# Fitting an antibody to the helical face of an A/B barrel protein

A surface rich in glycine and alanine gives a binder few side chains to grip. The site considered here, on the Stress responsive A/B Barrel Domain protein from Pacificibacter, is largely helical and mixes such small residues with aliphatic and charged ones. An antibody Fv had to cover the nonpolar patches while accommodating the charges among them. All structures and effects on binding described here were computed, not measured in a laboratory.

Target sequence: MIIHSVYCAIRAETEQKKIDAVFAKLEKLVTVCDGLLSFQTGPNIDLEHKSQKFTHGFVMKFDSQSALEAYAVHPDHIAAGGDLVAICEGGGDGIMVFDLAV

Starting Fv: VH: QVQLQQPGAELVKPGASVRLSCKASGYISTFSINYWVRQRPGQGLQSIGGIIILNDETNFNERFKTKATLTVDKSSSIAYLQLNSLTSEDSAVYYCTRRPVFFFSPDDDYWGQGTLVTVSA VL: DIQMTQTTSSLSASLGDRVTISCRASQDVGFQLNWYQQKPDGTVKLLIYYIPFLASGVSSRFSGSGSGTDYSLTIKNLEQEDIATYFCQQLQVIPTTFGGGTKLEIK

The predicted pose of the binder on its target:
């Protein structure tokens, strides 16, 4: 199983509606990508004050590395990923990814 | 520094087909899409379409759907553009470009030098 | 396909000038807009990506701005090396599309 964790430094001026729309697009991928098992997101409560600029994020679970690879090139993921990059501080530099094999 | 390598020129006759190649000089991830761009003499850049290296999935600008075919040889990492039923309207420079399918970065936006296609009787 | 319009096809300016090149999209492209420089020899270089981010190694004399459907590239303190054609490209919707280009000449 692969745990795909993505953390984002969202541009300060970004409207909440736009953030919600991007995350809704990402969540919808659960219904179209085979082997994508779940999508989870929520407020960053950051009890230890260690998140730095990464104010937002989500976690996806994949049943296999092959499922993650198929997701990576899926047209709907490419579109949603572009939308995410566009609202991030520094574009792609505002995105941190961990892919943990468990 | 990785570069996309294209033949300099191709001379072809009207009605023929031509296949243009695009080879990376080093490693570029298979999680990338190879785009083709046309530029007619004195004109702007026109997107033709793209192909995802990993799975051969293609997309096309509408005007090129019947004109162009995109393929990739994964073993050699060479992308190909085939142009069919050539006319003088197809005389242009054809660029290949490559970028990641996600996490766009300017350092990963590669462009070839272009291939000059001349369609002449 | 999203249509990208650069209404100014050519522009003449003097060394040291500040110029602004406009680009309009047929729909909101959500900051997913790049600017490219094409030199007279045909080489293409990324200048600005995903407005307003400056590409690596590009002079801070270049800047991008805009939102929604209206975007611009600004070049300040024009230099001889800035003689080129400038293209916008939207990346929000596949297939991606380019503007018609704006040729910059130095008087």
């Amino acid at each position: 199983m692969i745990i795909h964790s993505v953390y984002c430094a969202i541009r300060a001026e970004t409207e909440q509606k736009k953030i919600d729309a991007v995350f809704a697009k990402l969540e919808k991928l659960v219904t179209v990508c085979d082997g994508l098992l779940s999508f989870q997101t929520g407020p960053n409560i950051d009890l230890e004050h260690k998140s730095q600029k990464f104010t937002h994020g989500f976690v996806m679970k994949f049943d296999s590395q092959s499922a993650l690879e198929a997701y990576a090139v899926h047209p709907d993921h490419i579109a949603a990923g572009g939308d995410l990059v566009a609202i991030c501080e520094g574009g792609g530099d505002g995105i941190m990814v961990f892919d943990l094999a468990v | 520094q990785v570069q996309l390598q294209q033949p300099g020129a191709e001379l072809v006759k009207p009605g023929a087909s031509v296949r243009l190649s695009c080879k990376a000089s080093g490693y570029i991830s298979t999680f990338s899409i190879n785009y083709w761009v046309r530029q007619r003499p004195g004109q702007g850049l026109q997107s033709i379409g793209g192909i995802i290296i990993l799975n051969d999935e293609t997309n096309f600008n509408e005007r090129f759907k019947t004109k162009a075919t995109l393929t990739v040889d994964k073993s050699s990492s060479i992308a190909y553009l085939q142009l069919n039923s050539l006319t003088s309207e197809d005389s242009a420079v054809y660029y290949c470009t490559r970028r990641p399918v996600f996490f766009f970065s300017p350092d990963d936006d590669y462009w070839g030098q272009g291939t000059l296609v001349t369609v002449s009787a | 396909d999203i249509q990208m319009t650069q209404t100014t096809s050519s522009l003449s300016a003097s060394l040291g000038d500040r110029v602004t090149i406009s680009c309009r999209a047929s729909q909101d492209v959500g900051f997913q807009l790049n600017w490219y420089q094409q030199k007279p020899d045909g080489t293409v270089k990324l200048l600005i990506y995903y407005i307003p981010f400056l590409a690596s190694g590009v002079s801070s004399r270049f800047s991008g701005s805009g939102s929604g459907t209206d975007y611009s590239l600004t070049i300040k303190n024009l230099e001889q090396e800035d003689i080129a054609t400038y293209f916008c490209q939207q990346l929000q919707v596949i297939p991606t599309t380019f503007g018609g280009g704006t040729k910059l000449e130095i008087k």

Numbering runs sequentially along each chain and follows no antibody scheme. At the start, the heavy-chain loops lay against target residues between Glu69 and Ile78 and reached Ile95 and Val97. The light-chain loops met the target at Gly82, Asp83, Val85 and Ala86, and at loop residues Arg11, Gly90 and Gly91. Each design was made from, and compared with, the best so far, called the parent.

## 1. Heavy-chain R99G/D108L and light-chain F31G

Heavy-chain R99G/D108L in CDR-H3, with light-chain F31G in CDR-L1, was predicted to impair binding severely. Neither heavy-chain residue had held a steady target contact, and light-chain Phe31 had only grazed target Lys18 and Ala86. The mutant could not be placed reliably, so contacts did not explain the loss, although the new glycines may have loosened the loops. The parent was kept.

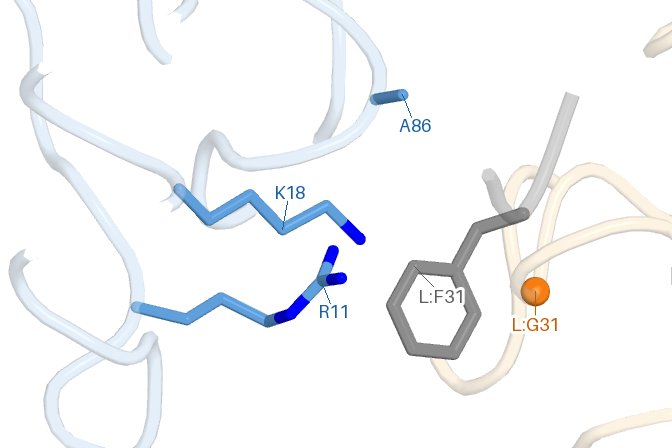
Light-chain F31G, with the old side chain gray, the new residue orange, and target Arg11, Lys18 and Ala86 blue. Throughout, dashed lines are the polar contacts of just the one model drawn; a bond that most other predictions lack is treated as absent in the text.

## 2. Heavy-chain F103P

The predicted effect of heavy-chain F103P, in CDR-H3, was neutral. The phenylalanine had rested on target Ile95 and Val97, whereas proline met Val85, and neighbouring heavy-chain Phe102 left target His77. One nonpolar contact may have roughly compensated for the others. The mutation was not retained.

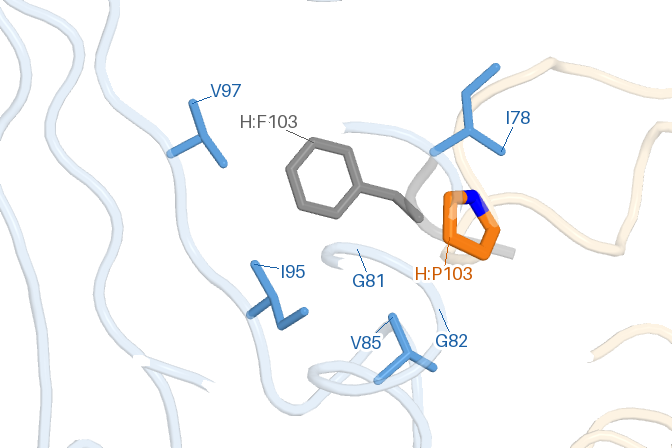
Heavy-chain F103P with target Val85, Ile95 and Val97.

## 3. Light-chain Q32R/P52R

Light-chain Q32R/P52R, in CDR-L1 and CDR-L2, was predicted to improve binding. Light-chain Gln32 had touched target Gly82 and hydrogen-bonded to Asp83. Arginine, longer and positively charged, formed a salt bridge with Asp83 and a hydrogen bond to the backbone of target Ala79. Light-chain Arg52 brought a like charge near target Arg11, which the proline had only brushed.

Elsewhere, heavy-chain Phe103 gained contact with target Val6 and Gly81, and light-chain Tyr49 hydrogen-bonded to the backbone of target Gly92. The salt bridge was a plausible source of the gain, but the mutations were not tested separately. Both were carried forward.

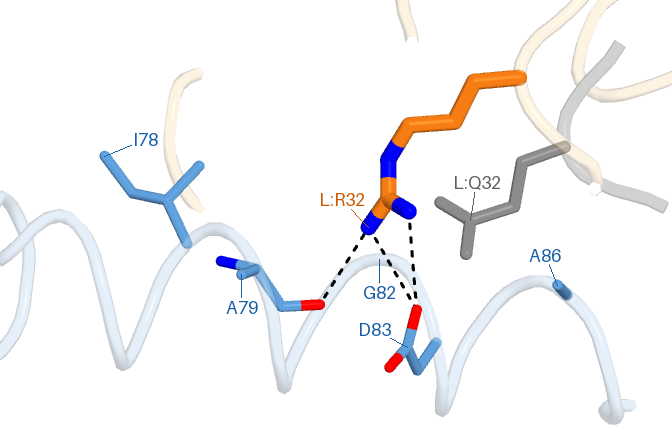
Light-chain Q32R with target Ala79, Gly82 and Asp83.

## 4. Heavy-chain F103K

With heavy-chain F103K, the design underperformed in silico. The parent's phenylalanine lay against target Val6, Gly81, Leu84, Ile95 and Val97. Lysine found no lasting contact, probably because this nonpolar patch offered its charge no partner. Heavy-chain Phe104 picked up target Ile95, apparently too little to compensate, and the parent stood.

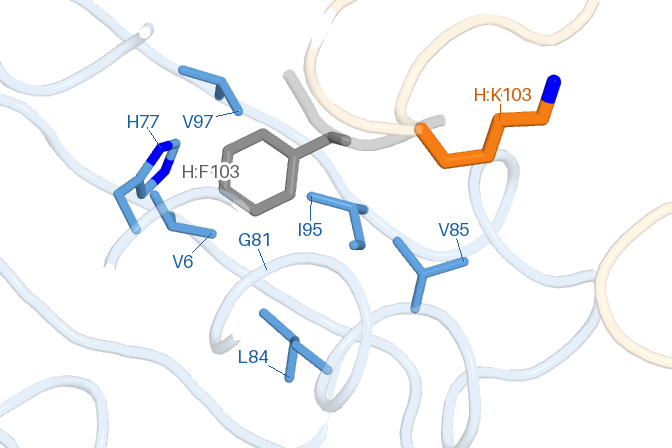
Heavy-chain F103K with target Val6, Gly81, Leu84, Ile95 and Val97.

## 5. Heavy-chain F103P

Heavy-chain F103P, now made alongside the light-chain arginines, outperformed the parent in silico. Proline settled against target His77, Ile78 and Gly81, while heavy-chain Phe104 took over target Val6, Gly81 and Leu84 from the departed ring. Heavy-chain Leu54 lost target Glu69 and Val73, and heavy-chain Val101 lost target Ile78.

Proline restricts the backbone and may have set the loop so that its neighbour could cover the nonpolar patch. The same mutation had been neutral in design 2, so its value depended on the light-chain background. This design became the parent.

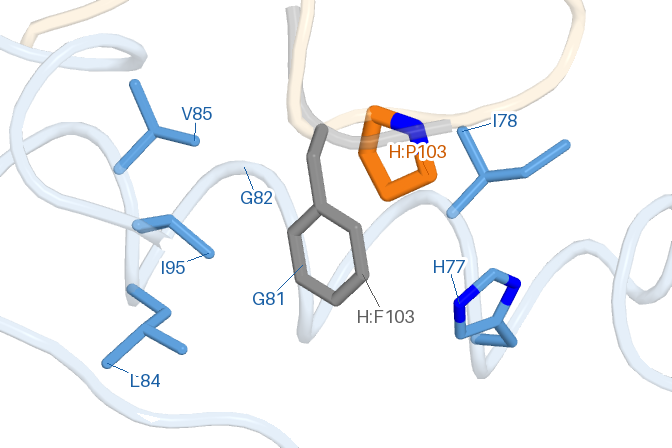
Heavy-chain F103P with target His77, Ile78, Gly81 and Leu84.

## 6. Light-chain F31G

Light-chain F31G alone had a strongly negative predicted effect. In this parent the ring covered target Gly82, Asp83 and Ala86. Glycine kept none of these contacts, though light-chain Arg32 gained one with Gly82. A broad aromatic side chain can lie close to a helix where the residues are small, and losing that cover probably explained the cost. The phenylalanine stayed.

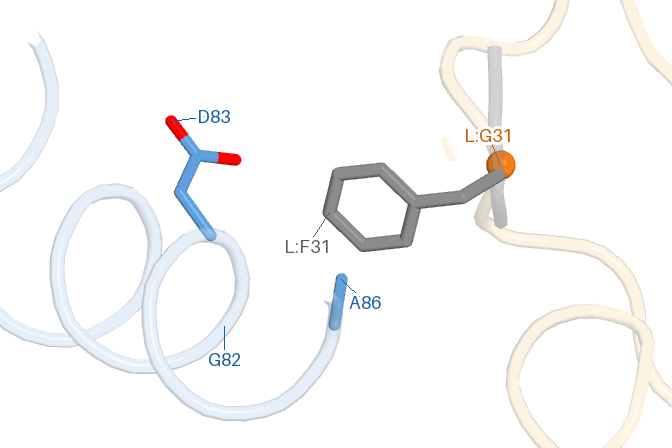
Light-chain F31G with target Gly82, Asp83 and Ala86.

## 7. Heavy-chain F31A/F104S/P106F

The predicted effect of heavy-chain F31A/F104S/P106F was positive. In CDR-H1, Phe31 had leaned on target Glu69, while alanine only skimmed target Ala72 and Val73. In CDR-H3, Ser104 kept just target Ile95 from the broad patch that phenylalanine had covered. Heavy-chain Phe106 lay against target Gly82 and Val85, where proline had scarcely reached Val85 and Gly92.

Heavy-chain Leu54 and Val101 also recovered the contacts lost in design 5. Redistributing aromatic bulk may have seated the loops better, but no single mutation could be credited. All three passed into the new parent.

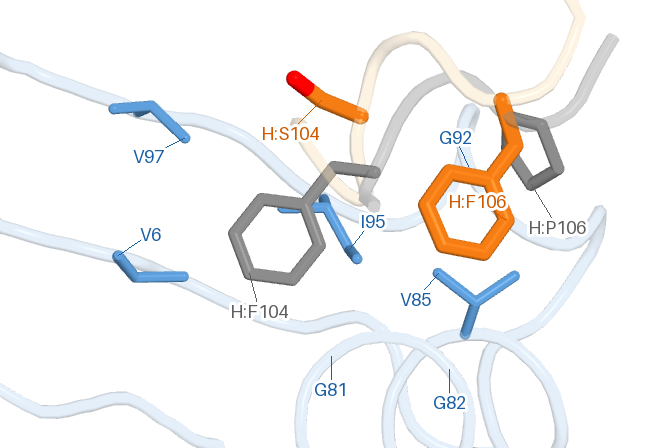
Heavy-chain F104S/P106F with target Gly82, Val85, Gly92 and Ile95.

## 8. Light-chain R32L

Light-chain R32L was predicted to impair binding. Leucine's side chain could supply neither the salt bridge to target Asp83 nor the hydrogen bond to the Ala79 backbone, a likely reason for the decline. Packing shifted as well: heavy-chain Pro103 gained target Ile78 and Gly82, but heavy-chain Phe106 left target Gly82 and Val85. The mutation was discarded.

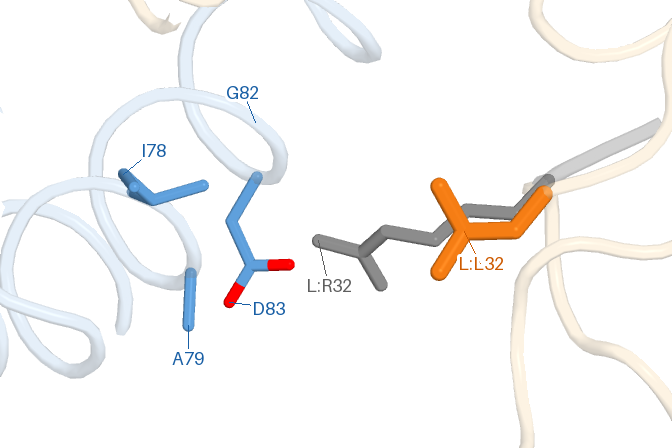
Light-chain R32L with target Ala79, Gly82 and Asp83.

## 9. Light-chain R32K

The design carrying light-chain R32K underperformed in silico. Lysine preserved the charge yet held neither target Asp83 nor Ala79 steadily. Together with the leucine result, this suggested that the position needed arginine's reach and its branched array of hydrogen-bond donors. Arginine was retained.

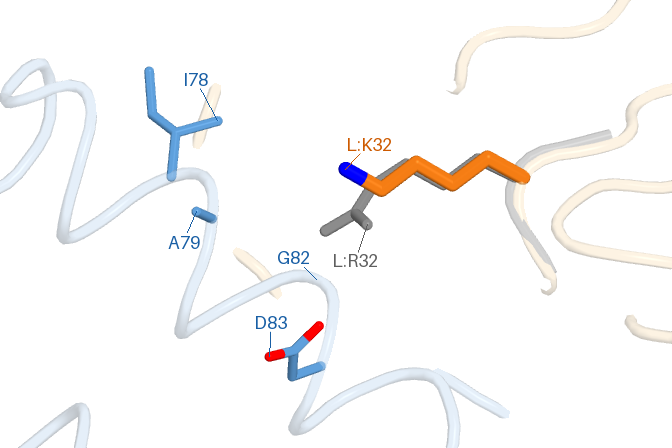
Light-chain R32K with target Ala79, Gly82 and Asp83.

## 10. Heavy-chain V101L

For heavy-chain V101L, in CDR-H3, the predicted effect was negative. Valine had fitted against target Ala72, Val73 and Ile78, and leucine kept only the latter two. Since both side chains are nonpolar, shape probably mattered, with compact, β-branched valine better matched to this surface. The parent was unchanged.

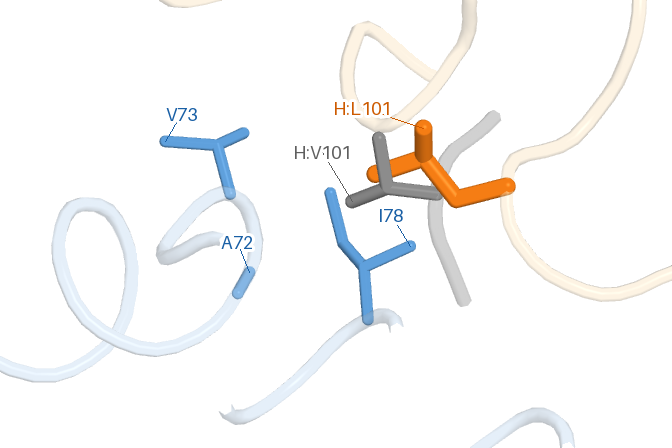
Heavy-chain V101L with target Ala72, Val73 and Ile78.

## 11. Heavy-chain A31F/I53V/F102L

Heavy-chain A31F/I53V/F102L, one mutation in each CDR, was predicted to impair binding. Restored heavy-chain Phe31 met target Glu69 and Ala72, and position 53 had no steady contact with either side chain. Heavy-chain Leu102 only grazed Ala72, where phenylalanine had rested, and heavy-chain Val101 lost that contact. The CDR-H1 gain may have come at the expense of CDR-H3, though the causes could not be separated. None was kept.

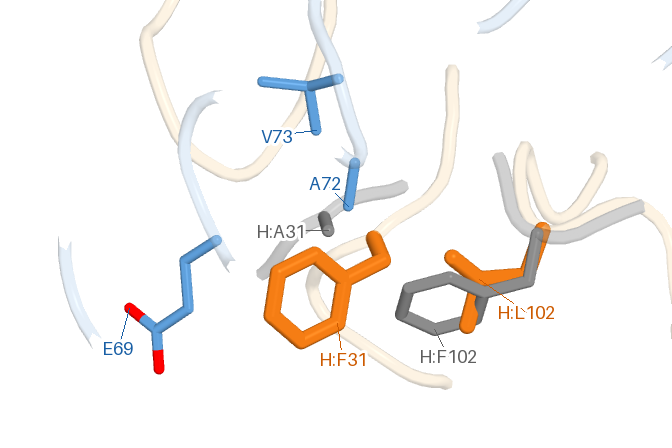
Heavy-chain A31F/F102L with target Glu69, Ala72 and Val73.

## 12. Heavy-chain L54V and light-chain Y49T

Combining heavy-chain L54V with light-chain Y49T had a strongly negative predicted effect. In CDR-H2, Leu54 had lain against target Glu69 and Val73, while Tyr49, in the light-chain framework, had hydrogen-bonded to the backbone of target Gly92. Shorter side chains might have fallen short at both places, but no dependable model of the complex emerged to show it. The parent remained.

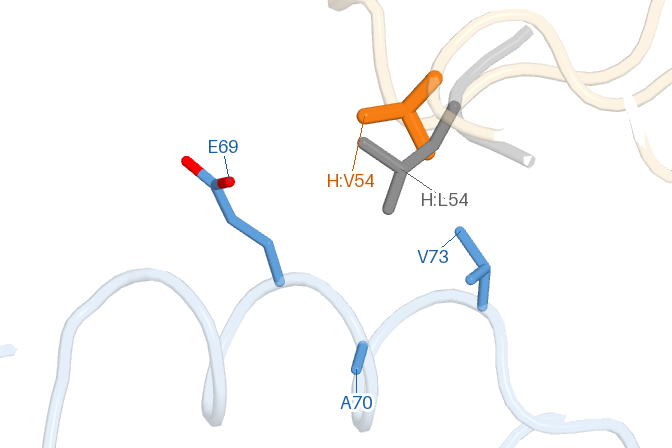
Heavy-chain L54V with target Glu69, Ala70 and Val73.

## 13. Heavy-chain P103S and light-chain R32G

Heavy-chain P103S with light-chain R32G underperformed greatly in silico. Serine kept proline's contact with target Gly81, added Val85 and hydrogen-bonded to the Gly82 backbone. Glycine, however, gave up arginine's bonds to target Ala79 and Asp83. Heavy-chain Phe106 also left target Gly82 and Val85, and light-chain Phe31 left Gly82. These losses seemed to outweigh the local gains, and the pair was dropped.

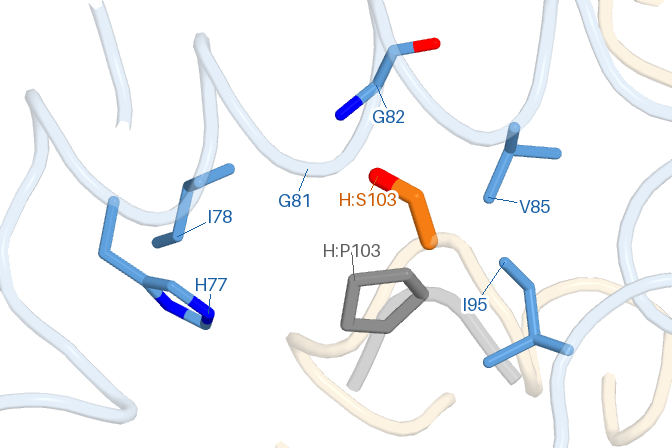
Heavy-chain P103S with target Gly81, Gly82 and Val85.

## 14. Heavy-chain P103V and light-chain Y49A/R52E

Heavy-chain P103V with light-chain Y49A/R52E was predicted to impair binding severely. Valine extended proline's contact from target Gly81 to Val85 and Ile95, and light-chain Glu52 replaced a like-charge pairing with a salt bridge to target Arg11. Against this, light-chain Ala49 lost the hydrogen bond to target Gly92, while heavy-chain Ser104 and Phe106 left target Ile95 and Gly82, respectively. As in design 12, removing the tyrosine was a possible but unproven cause. The parent was kept.

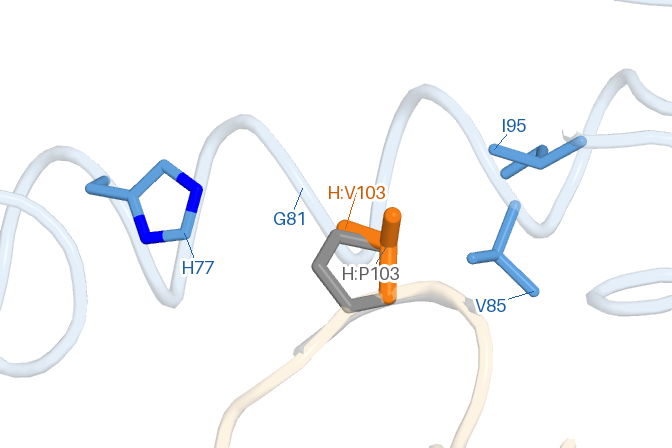
Heavy-chain P103V with target Gly81, Val85 and Ile95.

## 15. Heavy-chain F106T and light-chain F31N/F53Q

The predicted effect of heavy-chain F106T with light-chain F31N/F53Q was strongly negative. Threonine gave up target Gly82 and Val85 and merely brushed Asp93. Asparagine retained only target Ala86. Glutamine hydrogen-bonded to the backbone of target Gly91 but lost Ala86 and Gly90. Heavy-chain Phe102 also shifted from target Ala72 to His77, Ile78 and Gly81. Collectively, the polar side chains appeared unable to replace the rings' broad cover, and none was adopted.

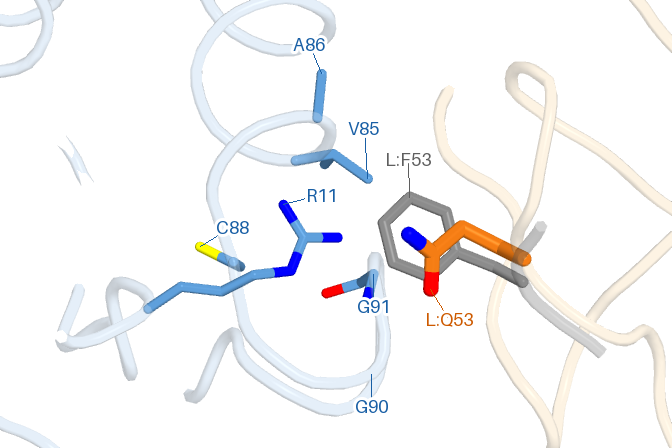
Light-chain F53Q with target Ala86, Gly90 and Gly91.

## What the site asks of a binder

Design 7 was the best overall and far outperformed the starting Fv in silico. It carried heavy-chain F31A/F103P/F104S/P106F and light-chain Q32R/P52R.

Final Fv: VH: QVQLQQPGAELVKPGASVRLSCKASGYISTASINYWVRQRPGQGLQSIGGIIILNDETNFNERFKTKATLTVDKSSSIAYLQLNSLTSEDSAVYYCTRRPVFPSSFDDDYWGQGTLVTVSA VL: DIQMTQTTSSLSASLGDRVTISCRASQDVGFRLNWYQQKPDGTVKLLIYYIRFLASGVSSRFSGSGSGTDYSLTIKNLEQEDIATYFCQQLQVIPTTFGGGTKLEIK

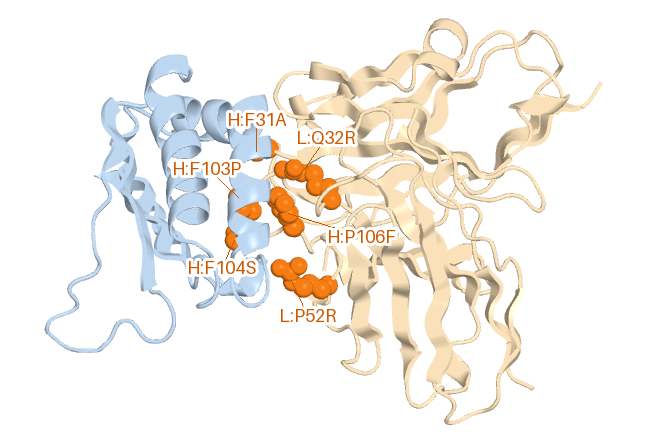
The final complex, with the target pale blue, the binder pale orange and side chains that differ from the start as orange spheres.

The predictions favored aromatic cover over target Gly82, Val85, Ala86, Gly90 and Gly91, supplied by light-chain Phe31, Tyr50 and Phe53 and heavy-chain Phe106. Of these, only Phe31 was tested alone. They also favored arginine at light-chain 32, linking target Asp83 and the Ala79 backbone, and, less certainly, tyrosine at light-chain 49, bonded to target Gly92.

On the heavy chain, they favored compact valine at 101 and, with the light-chain arginines present, proline at 103. Nonpolar heavy-chain Ile52, Leu54 and Phe102 completed the cover around target Ala72 and Val73. The predictions argued against lysine at heavy-chain 103 or light-chain 32, leucine at heavy-chain 101 or light-chain 32, and stripping the rings from the target's glycine-rich surface. A new hydrogen bond or salt bridge did not rescue designs that surrendered these contacts.